How does an antibody hold on to a patch that is greasy in one place and charged in the next? The target here is a thioredoxin-like fold domain-containing protein from the candidate division Zixibacteria. On one side of the site, target C12, P13, I14 and V39 offer small, mostly nonpolar surfaces. Next to them runs a helix with two acids, target E17 and E20, and with target L21 between their charges and the polar S24. Target R69, R72 and K73 add positive charge at the edge. A binder needs nonpolar contact in one area and well-matched polar groups in another, often only a residue apart.

Everything below, both the structures and the verdicts on them, comes out of a prediction model; no experiment has tested any of it.

The binder is an antibody Fv. HC is its heavy chain and LC its light chain, each numbered sequentially from its own first residue. "The parent" is the running best design, and a mutation is carried forward only when its trial beats the parent.

Target sequence: MARKIEVFTAGCPICTETLELVKSATKDCGCQVMEKRFVDKAYADEAKSYGIKAMPAIVVDGVLVYEGRPERKWAGAMLKL

Starting design, HC then LC: VH: EVQLQQSGPVLVKPGASVKISCKASGYDFLYYSIHWVRQSNGKSLEWIGRILPAPDIISYKHNFKDKASLTVDKSSSTAYMELHSLTSEDSAVYYCARTLLDYWGQGTTLTVSS VL: QAVVTQESALTTSPGETVTLTCRSSTGAITELNYVNWVQEKPDHLFTGLIAGTTDRLPGVPARFSGSLIGDKAALTITGAQTEDEAIYFCALYTNPQWVFGGGTKLTVL

In silico complex, binder last:
Amino acid sequence: MARKIEVFTAGCPICTETLELVKSATKDCGCQVMEKRFVDKAYADEAKSYGIKAMPAIVVDGVLVYEGRPERKWAGAMLKL
Amino acid sequence: EVQLQQSGPVLVKPGASVKISCKASGYDFLYYSIHWVRQSNGKSLEWIGRILPAPDIISYKHNFKDKASLTVDKSSSTAYMELHSLTSEDSAVYYCARTLLDYWGQGTTLTVSS
Amino acid sequence: QAVVTQESALTTSPGETVTLTCRSSTGAITELNYVNWVQEKPDHLFTGLIAGTTDRLPGVPARFSGSLIGDKAALTITGAQTEDEAIYFCALYTNPQWVFGGGTKLTVL
């Protein structure tokens, strides 16, 4: 199942690692993974519209599923394809 | 309490390989990468590389990509760095540190001597 | 190829406020950068102090603070104590690596 996955990042080490984990978990699903850097005003506004209060944040098909440090089980569960 | 416990000091001859361990406790090992850093003779710190514990995403500084090999054992929450083809210029204290550099191992002194 | 530069040594006295600085060769350090501060005490005891330029890590005494001053990152110790005698490294994050400064040896007399 192809999903649209948005990863909001703030340029931190945890953000970088979260993006790498998401890309690894979705390499075989045909999912669209998009990094949205908070320094871009448009993406900062999108983050506010999702109610994002901590980076990194993961939005799957328009639903905020994670913010802050990912738990391993949580990252896998939210990306269930 | 977060702890990173490294293996003990190592004395080897040039050309040898060594494997340094870094056992993590007090946090969920899978949530954080382990970074490896060395300090030569009290000089500045030099970043070597980083490994995410699952699914083994690894990055090296360019000058270490043929020198170092990073692995993890998830079941024992232990990170490893193997150093290859050692020369006396590899003599240093080697550290593991958690992603944010907040917690560090105690260091492993490597001496490469003929 | 960034080079991160710190003062090589500073001397202060108990109760004084001291500021250590961290400069990058690639340009100004701004709020868009991620700079950490680490303390090295004898013998090889490394402890994180500040993450993300300003955020004090858990358990770190309140006298330590991180900030931006002009184009540099700064570590300020407000009311230095004798146990603060140590070497302080700044580290600039340049995904995926850390670039370390040369360290500042702080002497508290």

In the starting model, HC R50 forms a salt bridge with target E20, while HC S33 and T99 hydrogen-bond to target E17. HC L52 lies against target E17 and L21. From the other chain, LC Y34, Y93 and W98 gather around target P13, and LC Y93 also hydrogen-bonds to target T16.

Problem: HC L52 sits in CDR-H2, over the helix. What happens with L52M, which swaps one flexible nonpolar side chain for another of similar size?

Solution: L52M is predicted to be harmless, neither gaining nor losing ground, so the parent keeps L52. The leucine touches target E17 and L21; the methionine touches both and also reaches target E20. The likeness of the two side chains probably explains the similar result, and the extra contact brings no visible benefit.

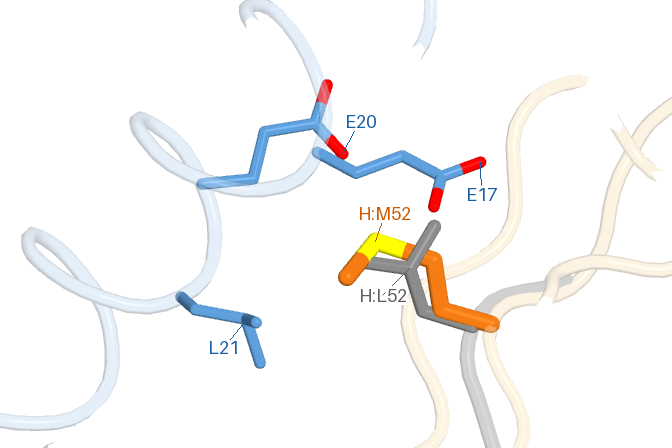
HC L52M beside target E17, E20 and L21, with the old side chain in gray, the new one in orange and the target's residues in blue. Each close-up shows one of several predicted models, with close polar atoms joined by dashes; the text follows the consensus of the predictions, so the two can differ.

Problem: HC L30 in CDR-H1 has no steady contact with the target, while HC I57 in CDR-H2 rests on target E20. What does the pair L30W/I57T do?

Solution: The pair is predicted to be helpful, and it becomes the parent. HC W30 still has no steady contact, and HC T57 stays against target E20. Around them, HC Y31 now meets target L21 and HC L52 meets target E20, though HC T99 lets go of target I14. A polar threonine may suit the acid better than isoleucine does, but the two mutations arrive together and the credit can't be divided.

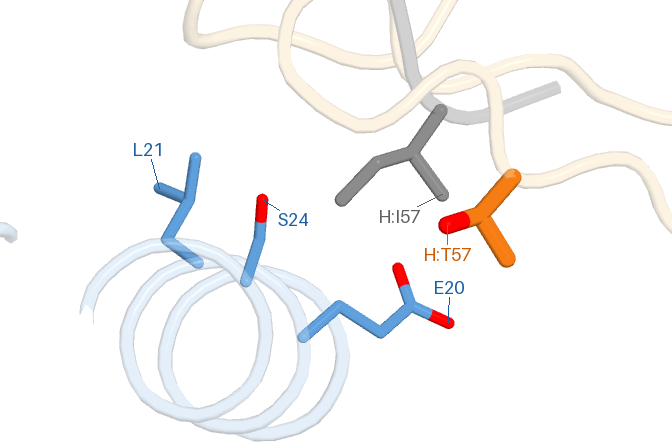
HC I57T near target E20, L21 and S24.

Problem: Now HC T57 lies against target E20, and LC L32 in CDR-L1 only grazes target A10 and V39. How does the parent take T57G in HC with L32H in LC?

Solution: Predicted affinity is far lower, and the parent stands. The model finds no binding arrangement it can trust, so there are no new contacts to read. Glycine removes the side chain facing target E20, and histidine puts a more polar ring near nonpolar target V39. Either change could plausibly hurt; the trial can't say which one does.

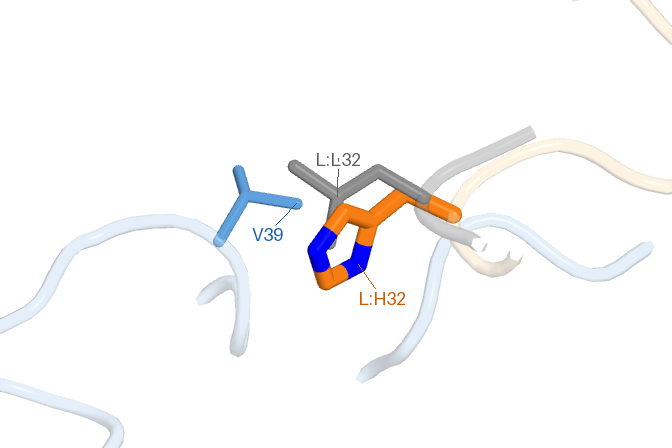
LC L32H beside target V39.

Problem: HC R50 pairs its positive charge with target E20. LC Y93, in CDR-L3, covers target G11, C12 and P13 and hydrogen-bonds to target T16. What follows from R50Y in HC with Y93T in LC?

Solution: The double mutant underperforms in silico by a wide margin and is dropped. Again the model gives no dependable pose. Tyrosine has no positive charge to offer target E20, and threonine is much smaller than the aromatic ring it replaces. Both losses are plausible causes, and they remain tangled together.

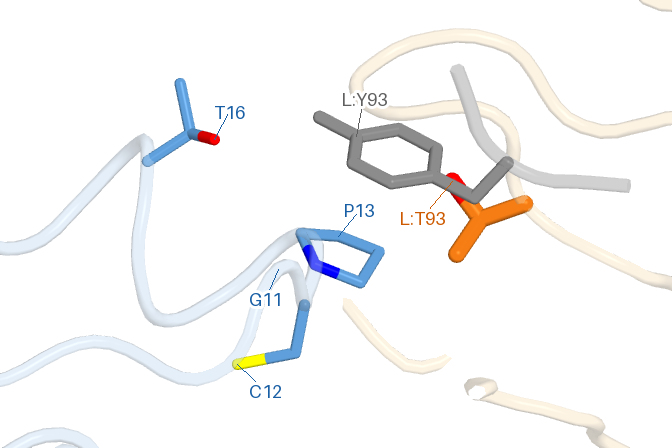
LC Y93T near target G11, C12, P13 and T16.

Problem: HC D28, in CDR-H1, just brushes target R72. Does D28E, which keeps the negative charge but lengthens the side chain, change anything?

Solution: It is predicted to be harmful, and D28 stays. HC E28 has no steady contact with the target. Elsewhere, HC Y31 loses target L21 and HC L52 loses target E20. Since the charge is the same, the added length is the likelier culprit, perhaps by unsettling the neighboring loop, but the contacts don't show how.

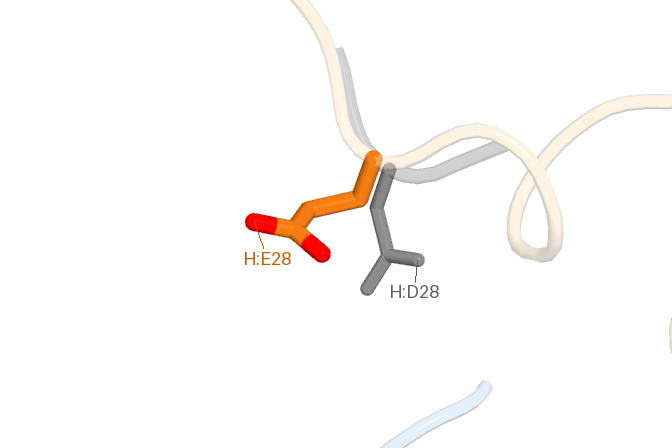
HC D28E, with the old binder laid onto the new pose and no target residue close enough to be drawn.

Problem: HC Y31 lies against target L21 and R72, and its backbone hydrogen-bonds to target R69. HC P55 touches target S24. What does Y31W/P55H do to this edge of the site?

Solution: Computed binding goes down, so neither mutation is kept. HC W31 holds on to target L21 and the backbone bond to target R69, but trades target R72 for A75. HC H55 gains a hydrogen bond to target S24 and contact with L21, while HC L52 loses target E20. The new polar bond evidently doesn't make up for the rest, and the contacts alone don't reveal which mutation costs more.

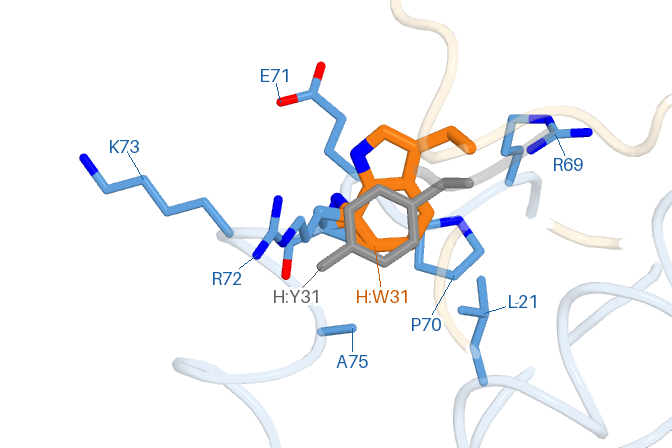
HC Y31W among target L21, R69, P70, E71, R72, K73 and A75.

Problem: HC T57 is back against target E20. Valine is close to threonine in size but has no hydroxyl. How does T57V fare?

Solution: The modelled interaction gets weaker, and T57 is retained. HC V57 only grazes target E20, and the salt bridge from HC R50 to that same acid disappears. HC Y31 also loses target L21, and LC N95 loses its hydrogen bond to target T16; a new contact between HC T99 and target I14 doesn't compensate. Because size barely changes, the likely reason is polarity: a purely nonpolar side chain is a poorer neighbor for a charged acid.

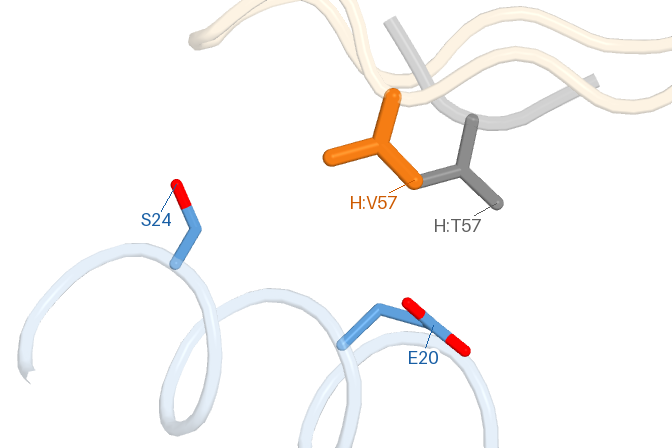
HC T57V near target E20 and S24.

Problem: HC S33 is a small residue that hydrogen-bonds to target E17 through both its side chain and its backbone. LC W98 lays a large aromatic surface on target P13. What do S33N in HC and W98L in LC do together?

Solution: This pair is predicted to be strongly harmful, and the parent is unchanged. No credible bound pose emerges. Asparagine is polar but bulkier than serine, and leucine is nonpolar but lacks tryptophan's broad ring. A poor fit at either place could be responsible, and the result doesn't separate them.

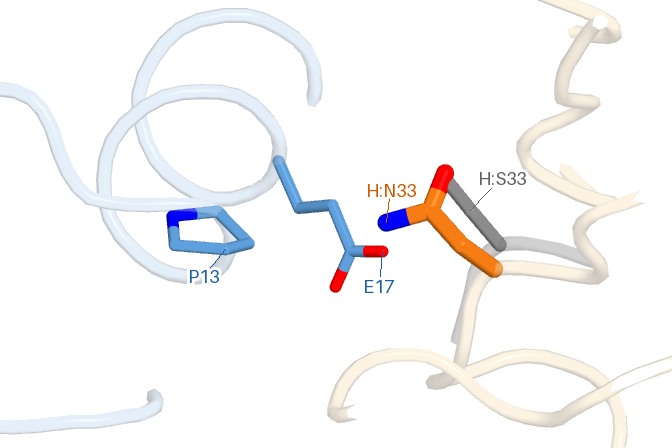
HC S33N near target P13 and E17, with the variant laid onto the earlier design's pose.

Problem: Isoleucine was the starting residue at HC 57. What if T57I restores it while Y93R puts a long, charged side chain into LC where tyrosine covers target G11, C12 and P13?

Solution: Predicted affinity falls far below the parent's, and both mutations are discarded. The model can't place the variant with confidence. HC I57 was tolerated in the starting design, which casts some suspicion on LC R93, whose charge is a poor match for a mostly nonpolar pocket. That remains an inference, since the rest of the design has changed too.

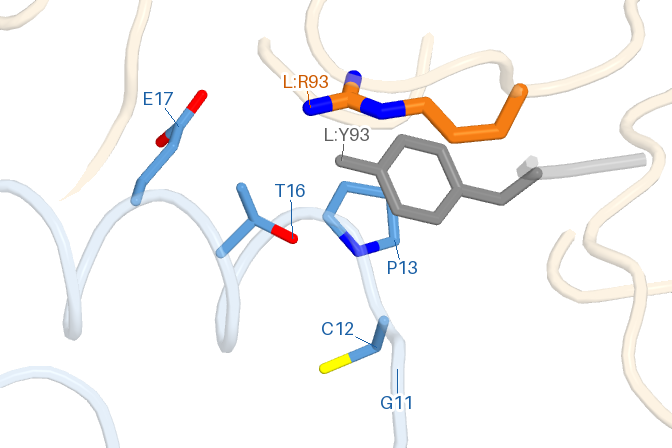
LC Y93R near target G11, C12, P13, T16 and E17.

Problem: HC L52 touches target E17, E20 and L21. What does an aromatic ring do there, with L52F?

Solution: L52F outperforms the parent in silico and replaces it. HC F52 touches the same three target residues, and HC P55 now leans on target E20 as well. The larger, flat ring probably covers the nonpolar parts of this helix more fully than leucine, though the list of partners hardly changes.

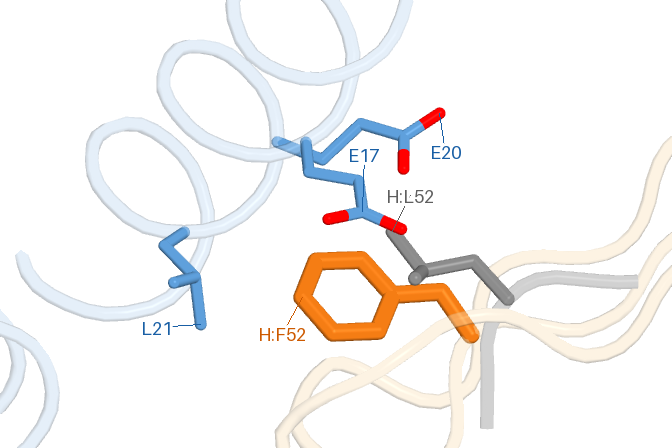
HC L52F over target E17, E20 and L21.

Problem: With F52 in place, HC P55 rests on target E20, and LC Y93 still covers the loop and bonds to target T16. How do P55L in HC and Y93V in LC behave together?

Solution: They are predicted to be harmful, and severely so; the parent survives. There is no reliable pose to compare. Valine keeps some nonpolar character at LC 93 but gives up the ring and the hydroxyl, a plausible source of trouble. The effect of HC L55 can't be told apart from it.

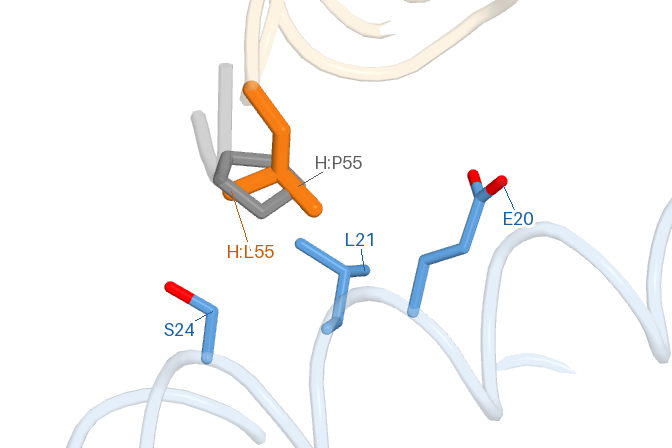
HC P55L near target E20, L21 and S24.

Problem: HC Y31 now only skims target E17. Y31W appeared earlier alongside P55H; what does it do alone in this newer parent?

Solution: It is predicted to be harmless, with computed binding essentially level, so Y31 stays. HC W31 takes up contacts with target L21 and R72 that the parent's tyrosine lacks. Both side chains are large and aromatic, which may be why the exchange is tolerated. The added contacts don't turn into a predicted gain.

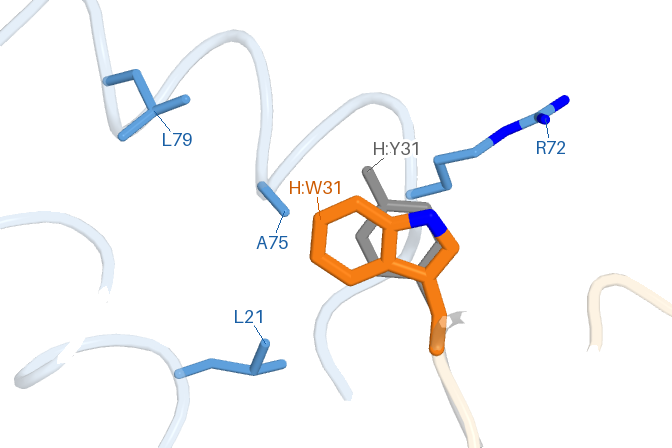
HC Y31W near target L21, R72, A75 and L79.

Problem: HC F52 spans target E17, E20 and L21. Can a smaller, branched nonpolar side chain do the same job, as in F52I?

Solution: No: predicted affinity is much lower, and F52 remains. HC I52 keeps only target E20, dropping E17 and L21. HC R50 loses its salt bridge with target E20, and HC Y32 comes away from target R72. Isoleucine carries its bulk close to the backbone, so it probably can't reach across the helix as phenylalanine or leucine can.

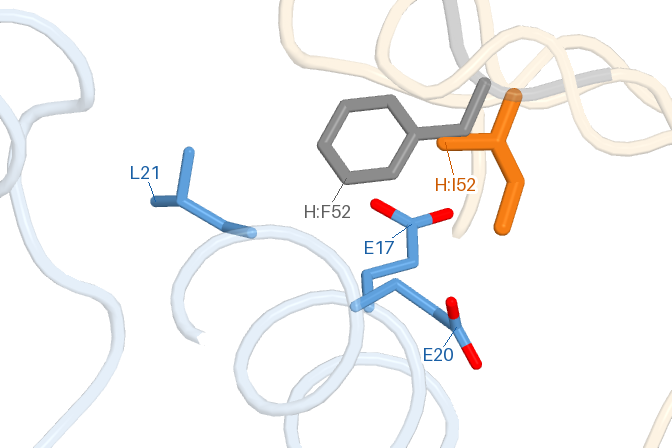
HC F52I over target E17, E20 and L21.

Problem: Lysine could in principle pair with the acids near HC F52. What happens when F52K is joined by Y34R in LC, where Y34 covers target C12 and P13?

Solution: The modelled interaction gets far weaker, and the parent is kept. The model offers no pose worth trusting. Lysine gives up the ring that lies over target L21, and arginine brings charge to a largely nonpolar spot. Both are reasonable suspects, and neither is tested alone.

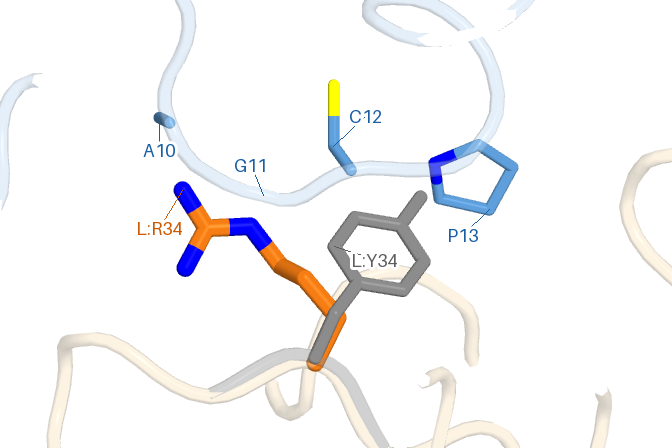
LC Y34R near target A10, G11, C12 and P13, with the variant laid onto the earlier design's pose.

Problem: In this parent, HC D28 has no steady contact with the target. Does D28T, which removes the negative charge, matter?

Solution: Hardly at all: the mutation is predicted to be harmless, and D28 is kept. HC T28 has no steady contact either. A residue that touches nothing before or after the change would be expected to have little direct effect.

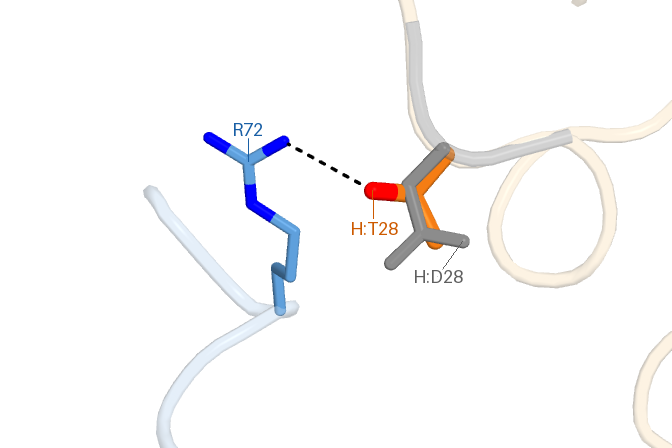
HC D28T near target R72.

Problem: HC Y32, in CDR-H1, lies against target R72. What does Y32T do, replacing a large ring with a small polar side chain?

Solution: Computed binding goes up, and Y32T joins the parent. On contacts alone this is surprising: HC T32 only skims target E17 and R72, and HC P55 loses target E20. In return, HC D28 now meets target K73, a pairing of opposite charges. The smaller residue may give the loop room for that, but the contacts don't fully explain the gain.

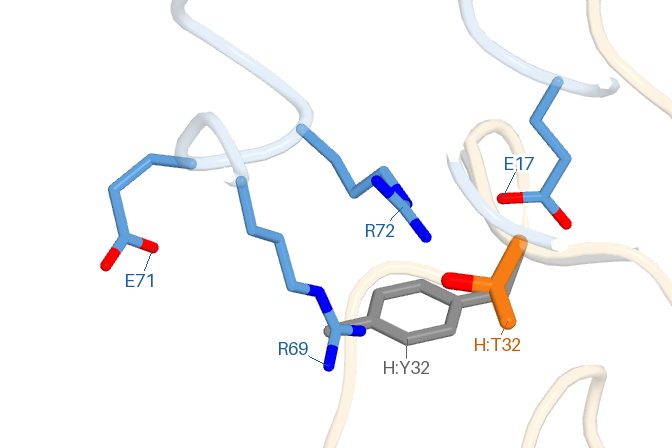
HC Y32T near target E17, R69, E71 and R72.

Problem: LC Y93 has changed only in company so far. What does Y93A do by itself?

Solution: It is predicted to be harmful, and Y93 stays. LC A93 still touches target P13 but loses G11, C12 and the hydrogen bond to target T16. HC S33 also loses its backbone bond to target E17. New hydrogen bonds, from HC T57 to target E20 and from LC N95 to the backbone of target G11, don't rescue it. The missing ring and hydroxyl are the likely cause.

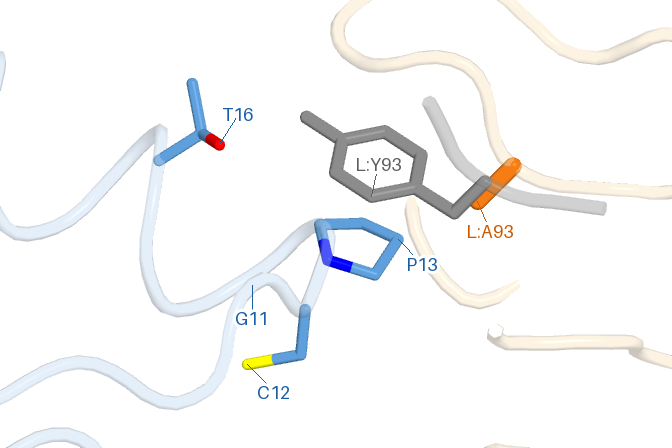
LC Y93A near target G11, C12, P13 and T16.

The best design overall is therefore the parent that carries L30W/Y32T/L52F/I57T, all in HC. It is predicted to be far better than the starting design, and the model is moderately confident in its interface.

Final design, HC then LC: VH: EVQLQQSGPVLVKPGASVKISCKASGYDFWYTSIHWVRQSNGKSLEWIGRIFPAPDTISYKHNFKDKASLTVDKSSSTAYMELHSLTSEDSAVYYCARTLLDYWGQGTTLTVSS VL: QAVVTQESALTTSPGETVTLTCRSSTGAITELNYVNWVQEKPDHLFTGLIAGTTDRLPGVPARFSGSLIGDKAALTITGAQTEDEAIYFCALYTNPQWVFGGGTKLTVL

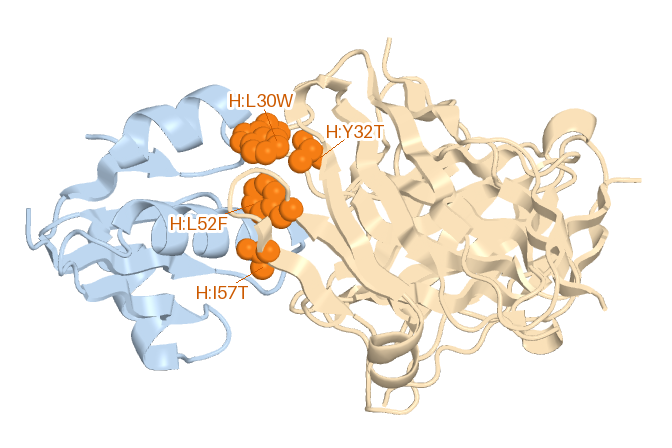
The whole final complex, with the target in pale blue, the binder in pale orange and the side chains that differ from the start as orange spheres.

What does this target want from a binder? Over the helix, the predictions favor a side chain at HC 52 that can span target E17, E20 and L21. Phenylalanine does this best, leucine and methionine are close to each other, and isoleucine falls well short. Lysine looks poor there too, though it was only tried alongside LC Y34R.

Around target E20, the predictions favor a small polar residue at HC 57: threonine does better than valine. They also favor keeping HC R50, whose salt bridge is missing from two of the weaker variants, although replacing it was never tested alone. HC S33, bonded to target E17, likewise looks worth keeping, with the same reservation.

Around target C12 and P13, the predictions favor aromatic side chains from LC. Y93 has the clearest support: alanine alone is harmful, and threonine, arginine and valine all sit in failed pairs. Y34 and W98 make similar contacts, but their replacements were never isolated.

At the edge, HC 31 accepts tyrosine or tryptophan, and HC 32 does better with threonine than with tyrosine. HC D28 can meet target K73 in the final model; glutamate was harmful in an earlier parent, while threonine was neutral before that contact appeared. The things to avoid are losing the LC ring over target P13, placing a branched side chain at HC 52, and assuming that one extra contact must mean stronger predicted binding.